# Side-chain swaps in a minibinder against a DUF1934 protein

The target, a DUF1934 domain-containing protein from Eubacteriales: MNSKVLVTIRGVQHEFEEIFDTGIQTIQQGTYRQVSGKHIITYEEPAGEASVSSQSTIKNMLKISSGSVSITKHGETAIDMLFKEGYYHSGMYETQFGTLQAGFITSKLNITETADSIDIQIDYGLELNYSHVSDCTVFINIHSL

The starting 73-residue minibinder: GVEREKRRLRKKFERIVRLFKEDPYSKKREAYLLAVVEILEFFEENAENEEDEEMIREAKRLADEIFFYGVFQ

This is the structural model for those sequences.
């Protein structure tokens, strides 16, 4: 894996025995490093046009271990998600507009690595304020540039 | 009453759909999400017909979409 990578994330919703492919896909350039056998990918969201400030950027960190994937978003509200097959991860997130519980029930986690790529599939159920919202599949590809 | 609140919340939902589609990267995404979840909770407690059940399905779809943009974008 090169230190410069392309991160592609695509989500699919499962509803009422049907699959809705919303076509939601994101593509962002990021940086790859390996620390203690873990893959660590960072990618940033633009915070504004003419402004450069390390405190104003939104940083995302993807950590990949054997059998687990964590995604951390460091914006105005810090969001931390852990996906591990058979695991329920629930957190309380305090936003400037109120508090939100988000829960993730991971039913499948598949990680496939090559010399130039990492492919992840996560099947999970989403809860918001303890109410079931959706059954989702997220595909993440990290590819060397 | 409940029926008046259902009408108010349906209008609020329509407004959020429009605002989110106009700017999916708005910094108000978290406010939209919280409002949609509150609408979902109300209709889950008070659904009486297929139109109410459709509102629940629509609220779930929008909540998931807003959450996905906030988490993965």
């Amino acid at each position: 894996m090169n230190s410069k990578v392309l991160v592609t994330i695509r989500g699919v919703q499962h509803e009422f025995e049907e699959i809705f492919d919303t076509g939601i896909q994101t593509i962002q350039q990021g940086t790859y490093r390996q620390v203690s056998g873990k893959h660590i990918i960072t990618y940033e969201e633009p915070a504004g046009e003419a402004s450069v400030s390390s405190q104003s950027t939104i940083k995302n960190m993807l950590k990949i271990s054997s059998g687990s994937v964590s995604i951390t978003k460091h914006g105005e509200t810090a969001i931390d998600m852990l996906f591990k097959e058979g695991y329920y991860h629930s957190g309380m997130y305090e936003t400037q507009f109120g508090t939100l519980q988000a829960g993730f029930i991971t039913s499948k986690l598949n990680i496939t690595e090559t010399a130039d790529s990492i492919d992840i599939q996560i099947d999970y159920g989403l809860e918001l304020n303890y109410s079931h919202v959706s059954d989702c599949t997220v595909f993440i590809n990290i590819h060397s540039l | 009453g409940v029926e008046r609140e259902k009408r108010r919340l349906r209008k609020k939902f329509e407004r959020i759909v429009r605002l989110f589609k106009e700017d999916p990267y708005s910094k108000k995404r978290e406010a939209y999400l919280l409002a949609v979840v509150e609408i979902l909770e109300f209709f889950e407690e008070n659904a009486e017909n297929e139109e109410d059940e459709e509102m629940i399905r629509e609220a779930k779809r929008l909540a998931d979409e807003i959450f996905f943009y906030g988490v993965f974008q």

The site was a largely hydrophobic face of the target's strands, including Ile9, Ile79, Met81, Phe104 and Leu126, bordered by a loop carrying Phe97 and a polar rim around Asn129. The binder covered it with helices 2 and 3 and its tail. All structures and binding effects here were computed and would need checking by experiment.

Each candidate was made from the running best. Below, binder residues are spelled out and target residues take three-letter names.

## Glutamate 30 to proline

Glutamate 30, early in helix 2, hydrogen-bonded to Thr77 and lay against Thr95 and Phe97. According to the model, proline likely enhanced binding, and it was carried forward. It lost the hydrogen bond but kept both other contacts, while lysine 27 gained a salt bridge to Glu76, leucine 33 reached Tyr93 and phenylalanine 67 reached Ile79. Proline may have steadied the helix's first turn.

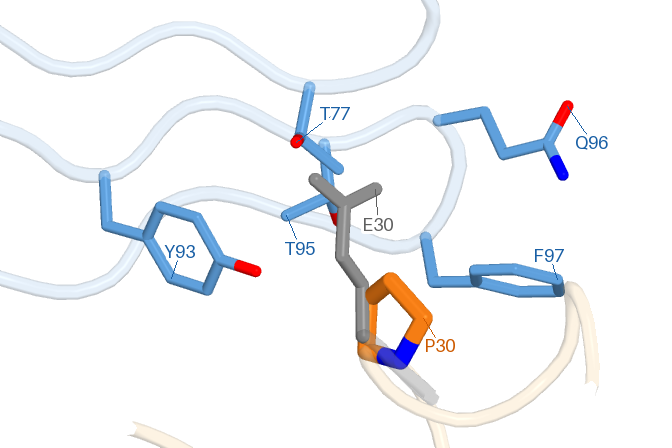
Glutamate 30 (gray) to proline (orange), with target Thr77, Thr95 and Phe97 in blue. In every panel, a dashed line is a polar contact in that particular model; some don't hold up in repeat predictions, and the text doesn't count them.

## Leucine 33 to tryptophan, arginine 61 to tryptophan, phenylalanine 68 to methionine

Leucine 33 touched Tyr93 and Leu100, arginine 61 grazed Gln13 and Glu15, and phenylalanine 68 covered Gly11 and Ile24. These swaps sharply lowered predicted affinity. The binder could not be placed reliably, so no contacts explained the loss.

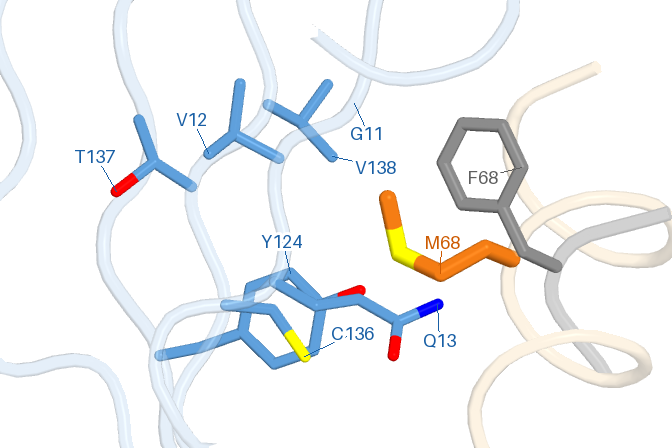
Phenylalanine 68 to methionine, near Gly11 and Val138.

## Lysine 27 to histidine, lysine 60 to serine, valine 71 to arginine

Lysine 27 paired with Glu76, lysine 60 bonded to the His132 backbone, and valine 71 sat against Ile79, Met81 and Tyr93. Under these swaps, modelled binding was far worse. Both lysine bonds vanished and arginine retained only Met81, its charge probably ill-suited to that greasy patch.

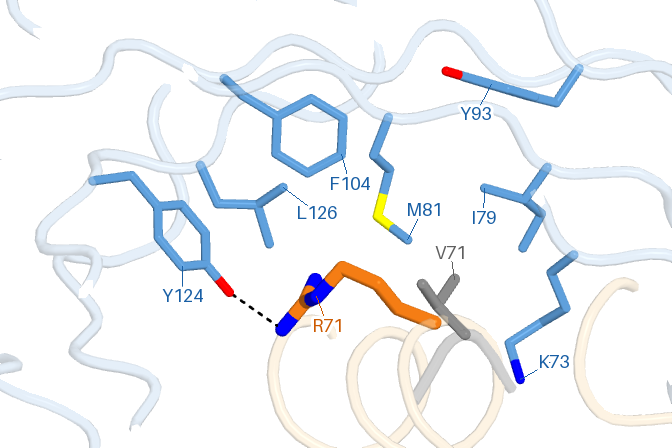
Valine 71 to arginine, near Ile79, Met81 and Tyr93.

## Leucine 34 to asparagine, arginine 57 to histidine, tyrosine 69 to glutamine

Leucine 34 rested on Phe97, Gly98 and Leu100, arginine 57 on Phe16, and tyrosine 69 on Ile24. Computed engagement fell far below the running best. Histidine kept Phe16, but asparagine and glutamine only skimmed their partners, suggesting that lost hydrophobic packing hurt.

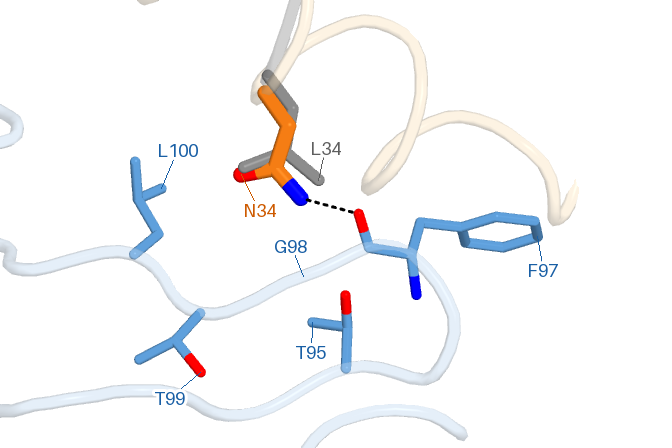
Leucine 34 to asparagine, near Phe97 and Leu100.

## Lysine 28 to isoleucine, proline 30 to valine, leucine 34 to phenylalanine

All three original residues faced Phe97, lysine only loosely. This variant was expected to bind much less tightly. Phenylalanine spread onto Thr95 and Thr99, yet leucine 33 and phenylalanine 67 both lost Tyr93. Extra bulk or the missing proline may have shifted helix 2.

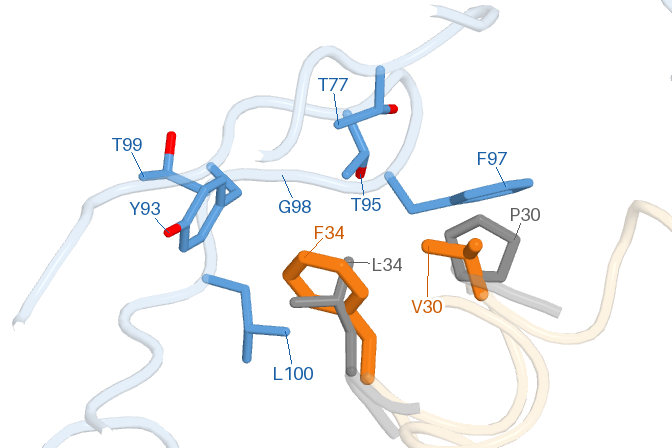
Leucine 34 to phenylalanine and proline 30 to valine, near Thr95 and Phe97.

## Lysine 27 to proline, lysine 28 to leucine, aspartate 64 to phenylalanine

Lysine 27 paired with Glu76, lysine 28 brushed Phe97, and aspartate 64 hydrogen-bonded to Gln13 and Ser134. The prediction was rough parity, and the running best stayed. Leucine settled on Phe97, and phenylalanine on Val12, Gln13, Thr22 and Cys136. New packing perhaps offset the lost polar bonds.

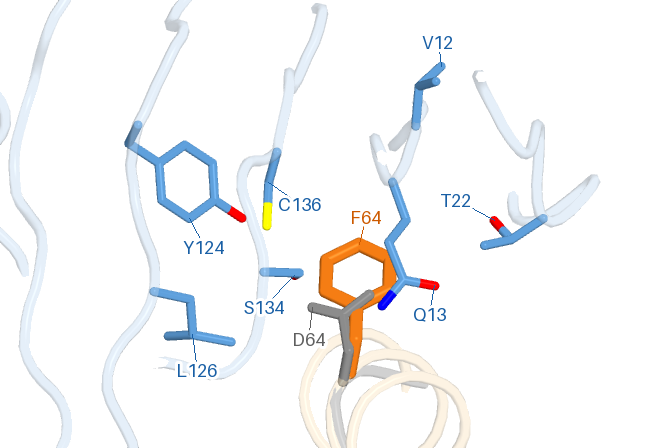
Aspartate 64 to phenylalanine, near Val12, Gln13 and Cys136.

## Leucine 33 to phenylalanine, lysine 60 to glycine, phenylalanine 72 to valine

Leucine 33 met Tyr93 and Leu100, lysine 60 held His132, and phenylalanine 72, in the tail, nestled among Ile9, Ile71, Met81 and Val138. From what the model said, these swaps likely diminished binding greatly. No dependable arrangement emerged, leaving the cause open, though valine fills less space and glycine tends to loosen helices.

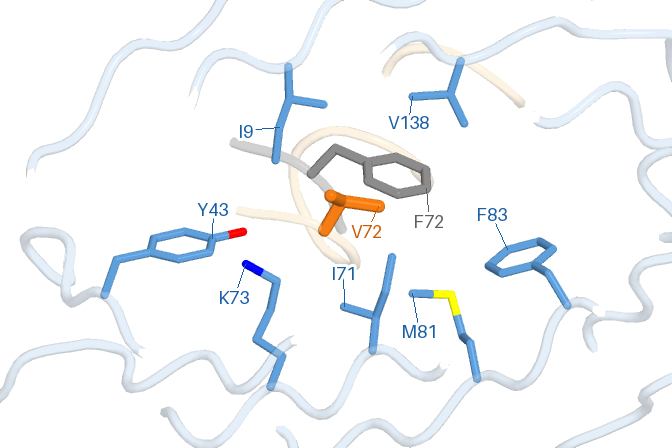
Phenylalanine 72 to valine, near Ile9, Ile71 and Met81.

## Glutamine 73 to serine

Glutamine 73, the binder's terminal residue, leaned on Thr26. The swap left predicted affinity about unchanged and was not kept. Serine retained Thr26 and hydrogen-bonded to Glu45 and, through the backbone, Lys73. Such bonds may be worth little at a mobile chain end.

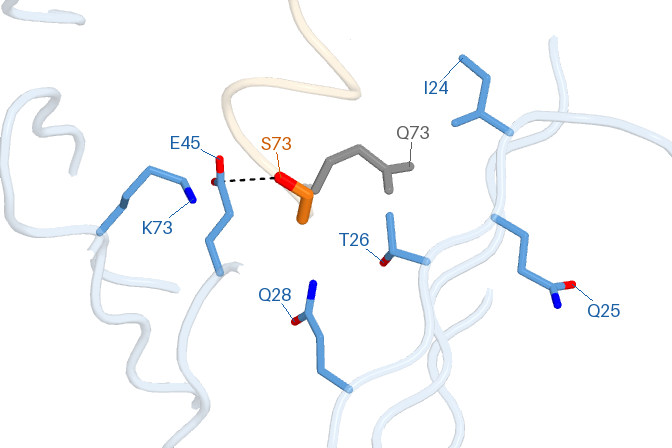
Glutamine 73 to serine, near Thr26, Glu45 and Lys73.

## Leucine 33 to threonine, leucine 40 to asparagine, phenylalanine 72 to tyrosine

Leucine 33 bridged Tyr93 and Leu100, leucine 40 grazed Val133, and phenylalanine 72 occupied the Ile9 pocket. With these swaps, computed binding was much worse. Tyrosine gained a hydrogen bond to Tyr124 but lost Met81, threonine lost Tyr93, and asparagine made no lasting contact. The new bond apparently could not repay the lost packing.

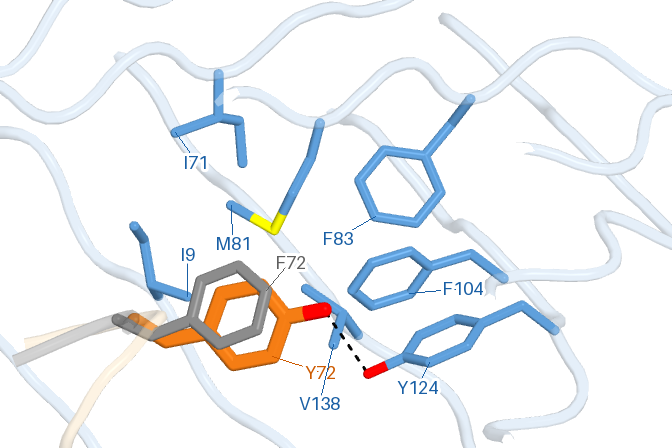
Phenylalanine 72 to tyrosine, near Ile9, Met81 and Tyr124.

## Proline 30 to isoleucine, leucine 34 to lysine, phenylalanine 67 to methionine

Proline 30 and leucine 34 held the Phe97 loop, while phenylalanine 67, on helix 3, spanned Ile79, Tyr93, Ala102, Phe104, Leu126 and Leu128. Modelled engagement was greatly reduced. Each replacement lost partners, with methionine keeping only Phe104, Leu126 and Leu128, so the damage was plausibly shared.

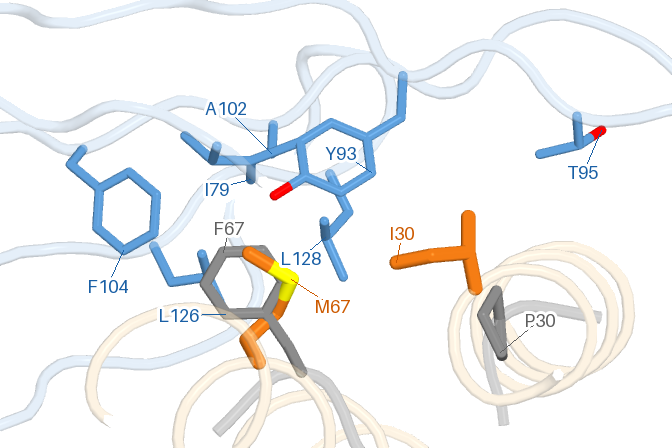
Phenylalanine 67 to methionine and proline 30 to isoleucine, near Phe104 and Thr95.

## Lysine 27 to arginine, phenylalanine 67 to isoleucine, glutamine 73 to methionine

Lysine 27 paired with Glu76, phenylalanine 67 covered the Phe104 patch, and glutamine 73 touched Thr26. This candidate was expected to bind about as well as the running best, which stayed. The Glu76 bridge broke and isoleucine covered less, but methionine lay along Ile24, Gln25 and Thr26, and arginine 29 paired with Glu45, possibly compensating.

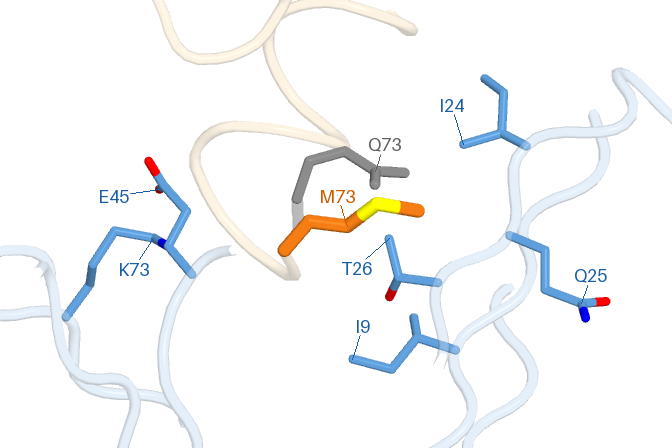
Glutamine 73 to methionine, near Ile24, Gln25 and Thr26.

## Arginine 57 to phenylalanine, lysine 60 to asparagine, valine 71 to phenylalanine

Arginine 57 touched Phe16, lysine 60 bonded to His132, and valine 71 sat in the Ile79 patch with a backbone bond to Lys73. The prediction was a large affinity loss. Both hydrogen bonds disappeared, and phenylalanine 67 lost Ile79, perhaps crowded by the new ring at 71.

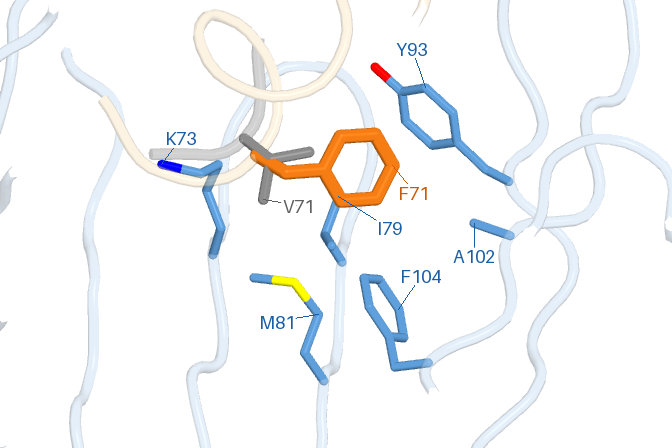
Valine 71 to phenylalanine, near Lys73, Ile79 and Met81.

## Alanine 31 to leucine, leucine 34 to isoleucine, tyrosine 69 to arginine

Alanine 31 and leucine 34 lay against the Phe97 loop, and tyrosine 69 against Ile24. The model indicated that these swaps likely enhanced binding, and all three were carried forward. Their partners were unchanged, so contacts did not explain the gain; a snugger fit around Phe97 was one possibility.

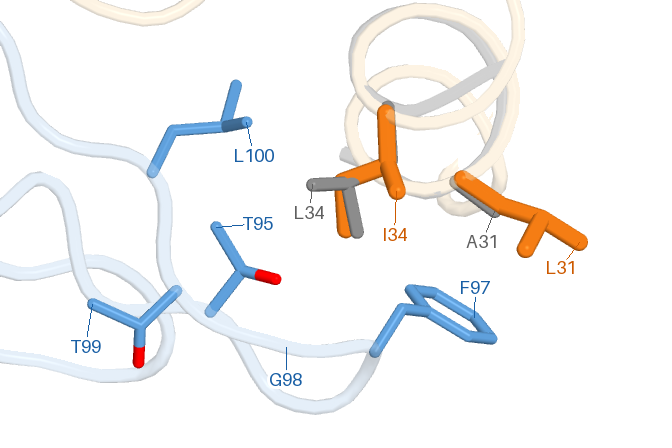
Leucine 34 to isoleucine and alanine 31 to leucine, near Phe97 and Leu100.

## Glutamate 41 to glutamine, aspartate 64 to tryptophan, glutamine 73 to serine

Glutamate 41 bonded to Asn129, aspartate 64 bonded to Gln13 and Ser134, and glutamine 73 touched Ile24 and Thr26. Together the swaps raised predicted affinity and joined the running best. Glutamine 41 bonded to Ser131 and the Asn129 backbone, tryptophan covered Gly11, Val12, Gln13, Ile24 and Ser134, and serine made a backbone bond to Lys73. Serine alone had been neutral, hinting at the broad ring or the rim bonds, though neither was isolated.

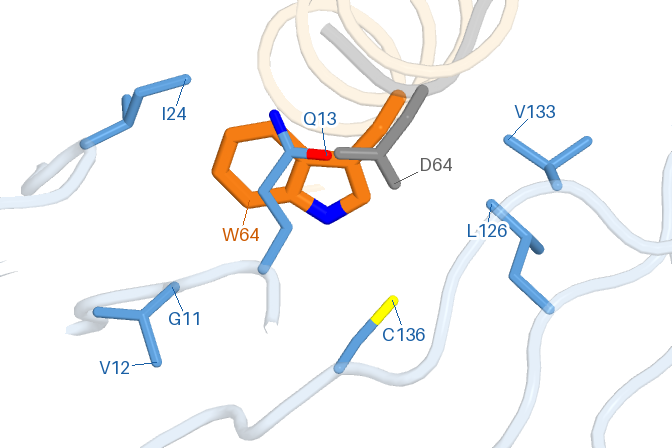
Aspartate 64 to tryptophan, near Gly11, Gln13 and Ile24.

## Isoleucine 34 to valine, alanine 63 to glycine, phenylalanine 72 to arginine

Isoleucine 34 held the Phe97 loop, alanine 63 skimmed Leu128 and Val133, and phenylalanine 72 filled the Ile9 pocket. Under these swaps, modelled binding was far worse. Valine scarcely reached Leu100, and arginine left the pocket, probably because burying a charge is costly.

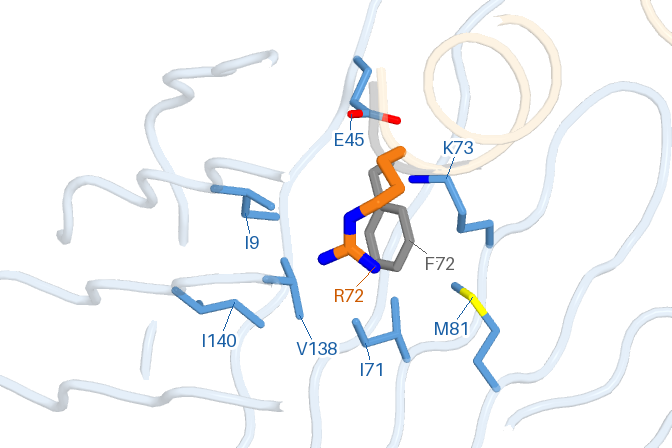
Phenylalanine 72 to arginine, near Ile9, Glu45 and Lys73.

## Leucine 33 to proline, isoleucine 34 to lysine, serine 73 to threonine

Leucine 33 and isoleucine 34 shared Leu100, and serine 73 had its backbone bond to Lys73. Computed engagement dropped steeply. Lysine lost the Phe97 loop, as did leucine 31, and threonine traded Lys73 for Thr26. Proline kept leucine's partners but may have distorted helix 2.

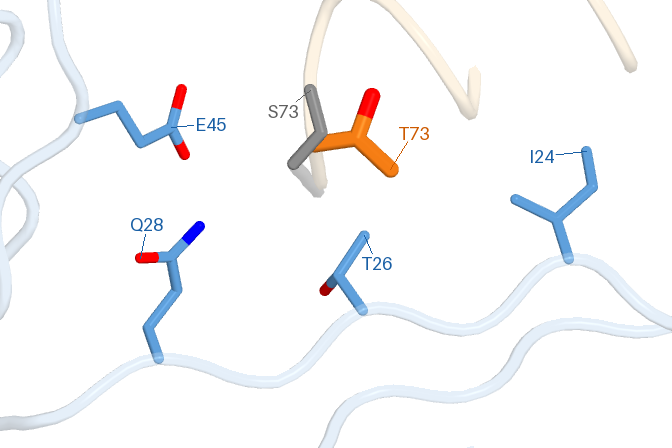
Serine 73 to threonine, near Thr26 and Glu45.

## The overall best and what this target wanted

The best design carried proline 30, leucine 31, isoleucine 34, glutamine 41, tryptophan 64, arginine 69 and serine 73, and was predicted to bind far better than the start, with a confidently modelled interface.

Its sequence: GVEREKRRLRKKFERIVRLFKEDPYSKKRPLYLIAVVEILQFFEENAENEEDEEMIREAKRLAWEIFFRGVFS

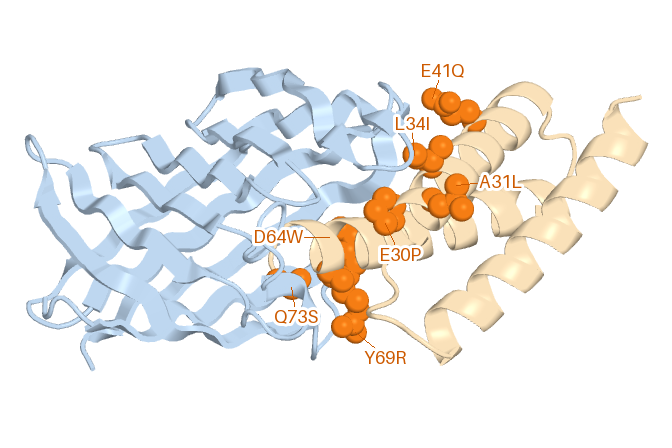
The final complex, with the target pale blue, the binder pale orange and changed side chains as orange spheres.

The predictions favored a hydrophobic center: phenylalanine 72 in the Ile9 pocket, compact valine 71 by Met81, and phenylalanines 67 and 68 on the strands, although isoleucine 67 was tolerated in one combination. Along Phe97 and Leu100, they favored proline 30 followed by aliphatic side chains at 31, 33 and 34. Toward the rim, they favored a broad aromatic at 64 together with hydrogen bonds from glutamine 41 and lysine 60, while position 73 was permissive.

They disfavored candidates that put charge at 34, 71 or 72, enlarged 34 or 71, or replaced leucine 33, lysine 60 or phenylalanine 72. Those swaps always came with others, so individual blame remained an inference.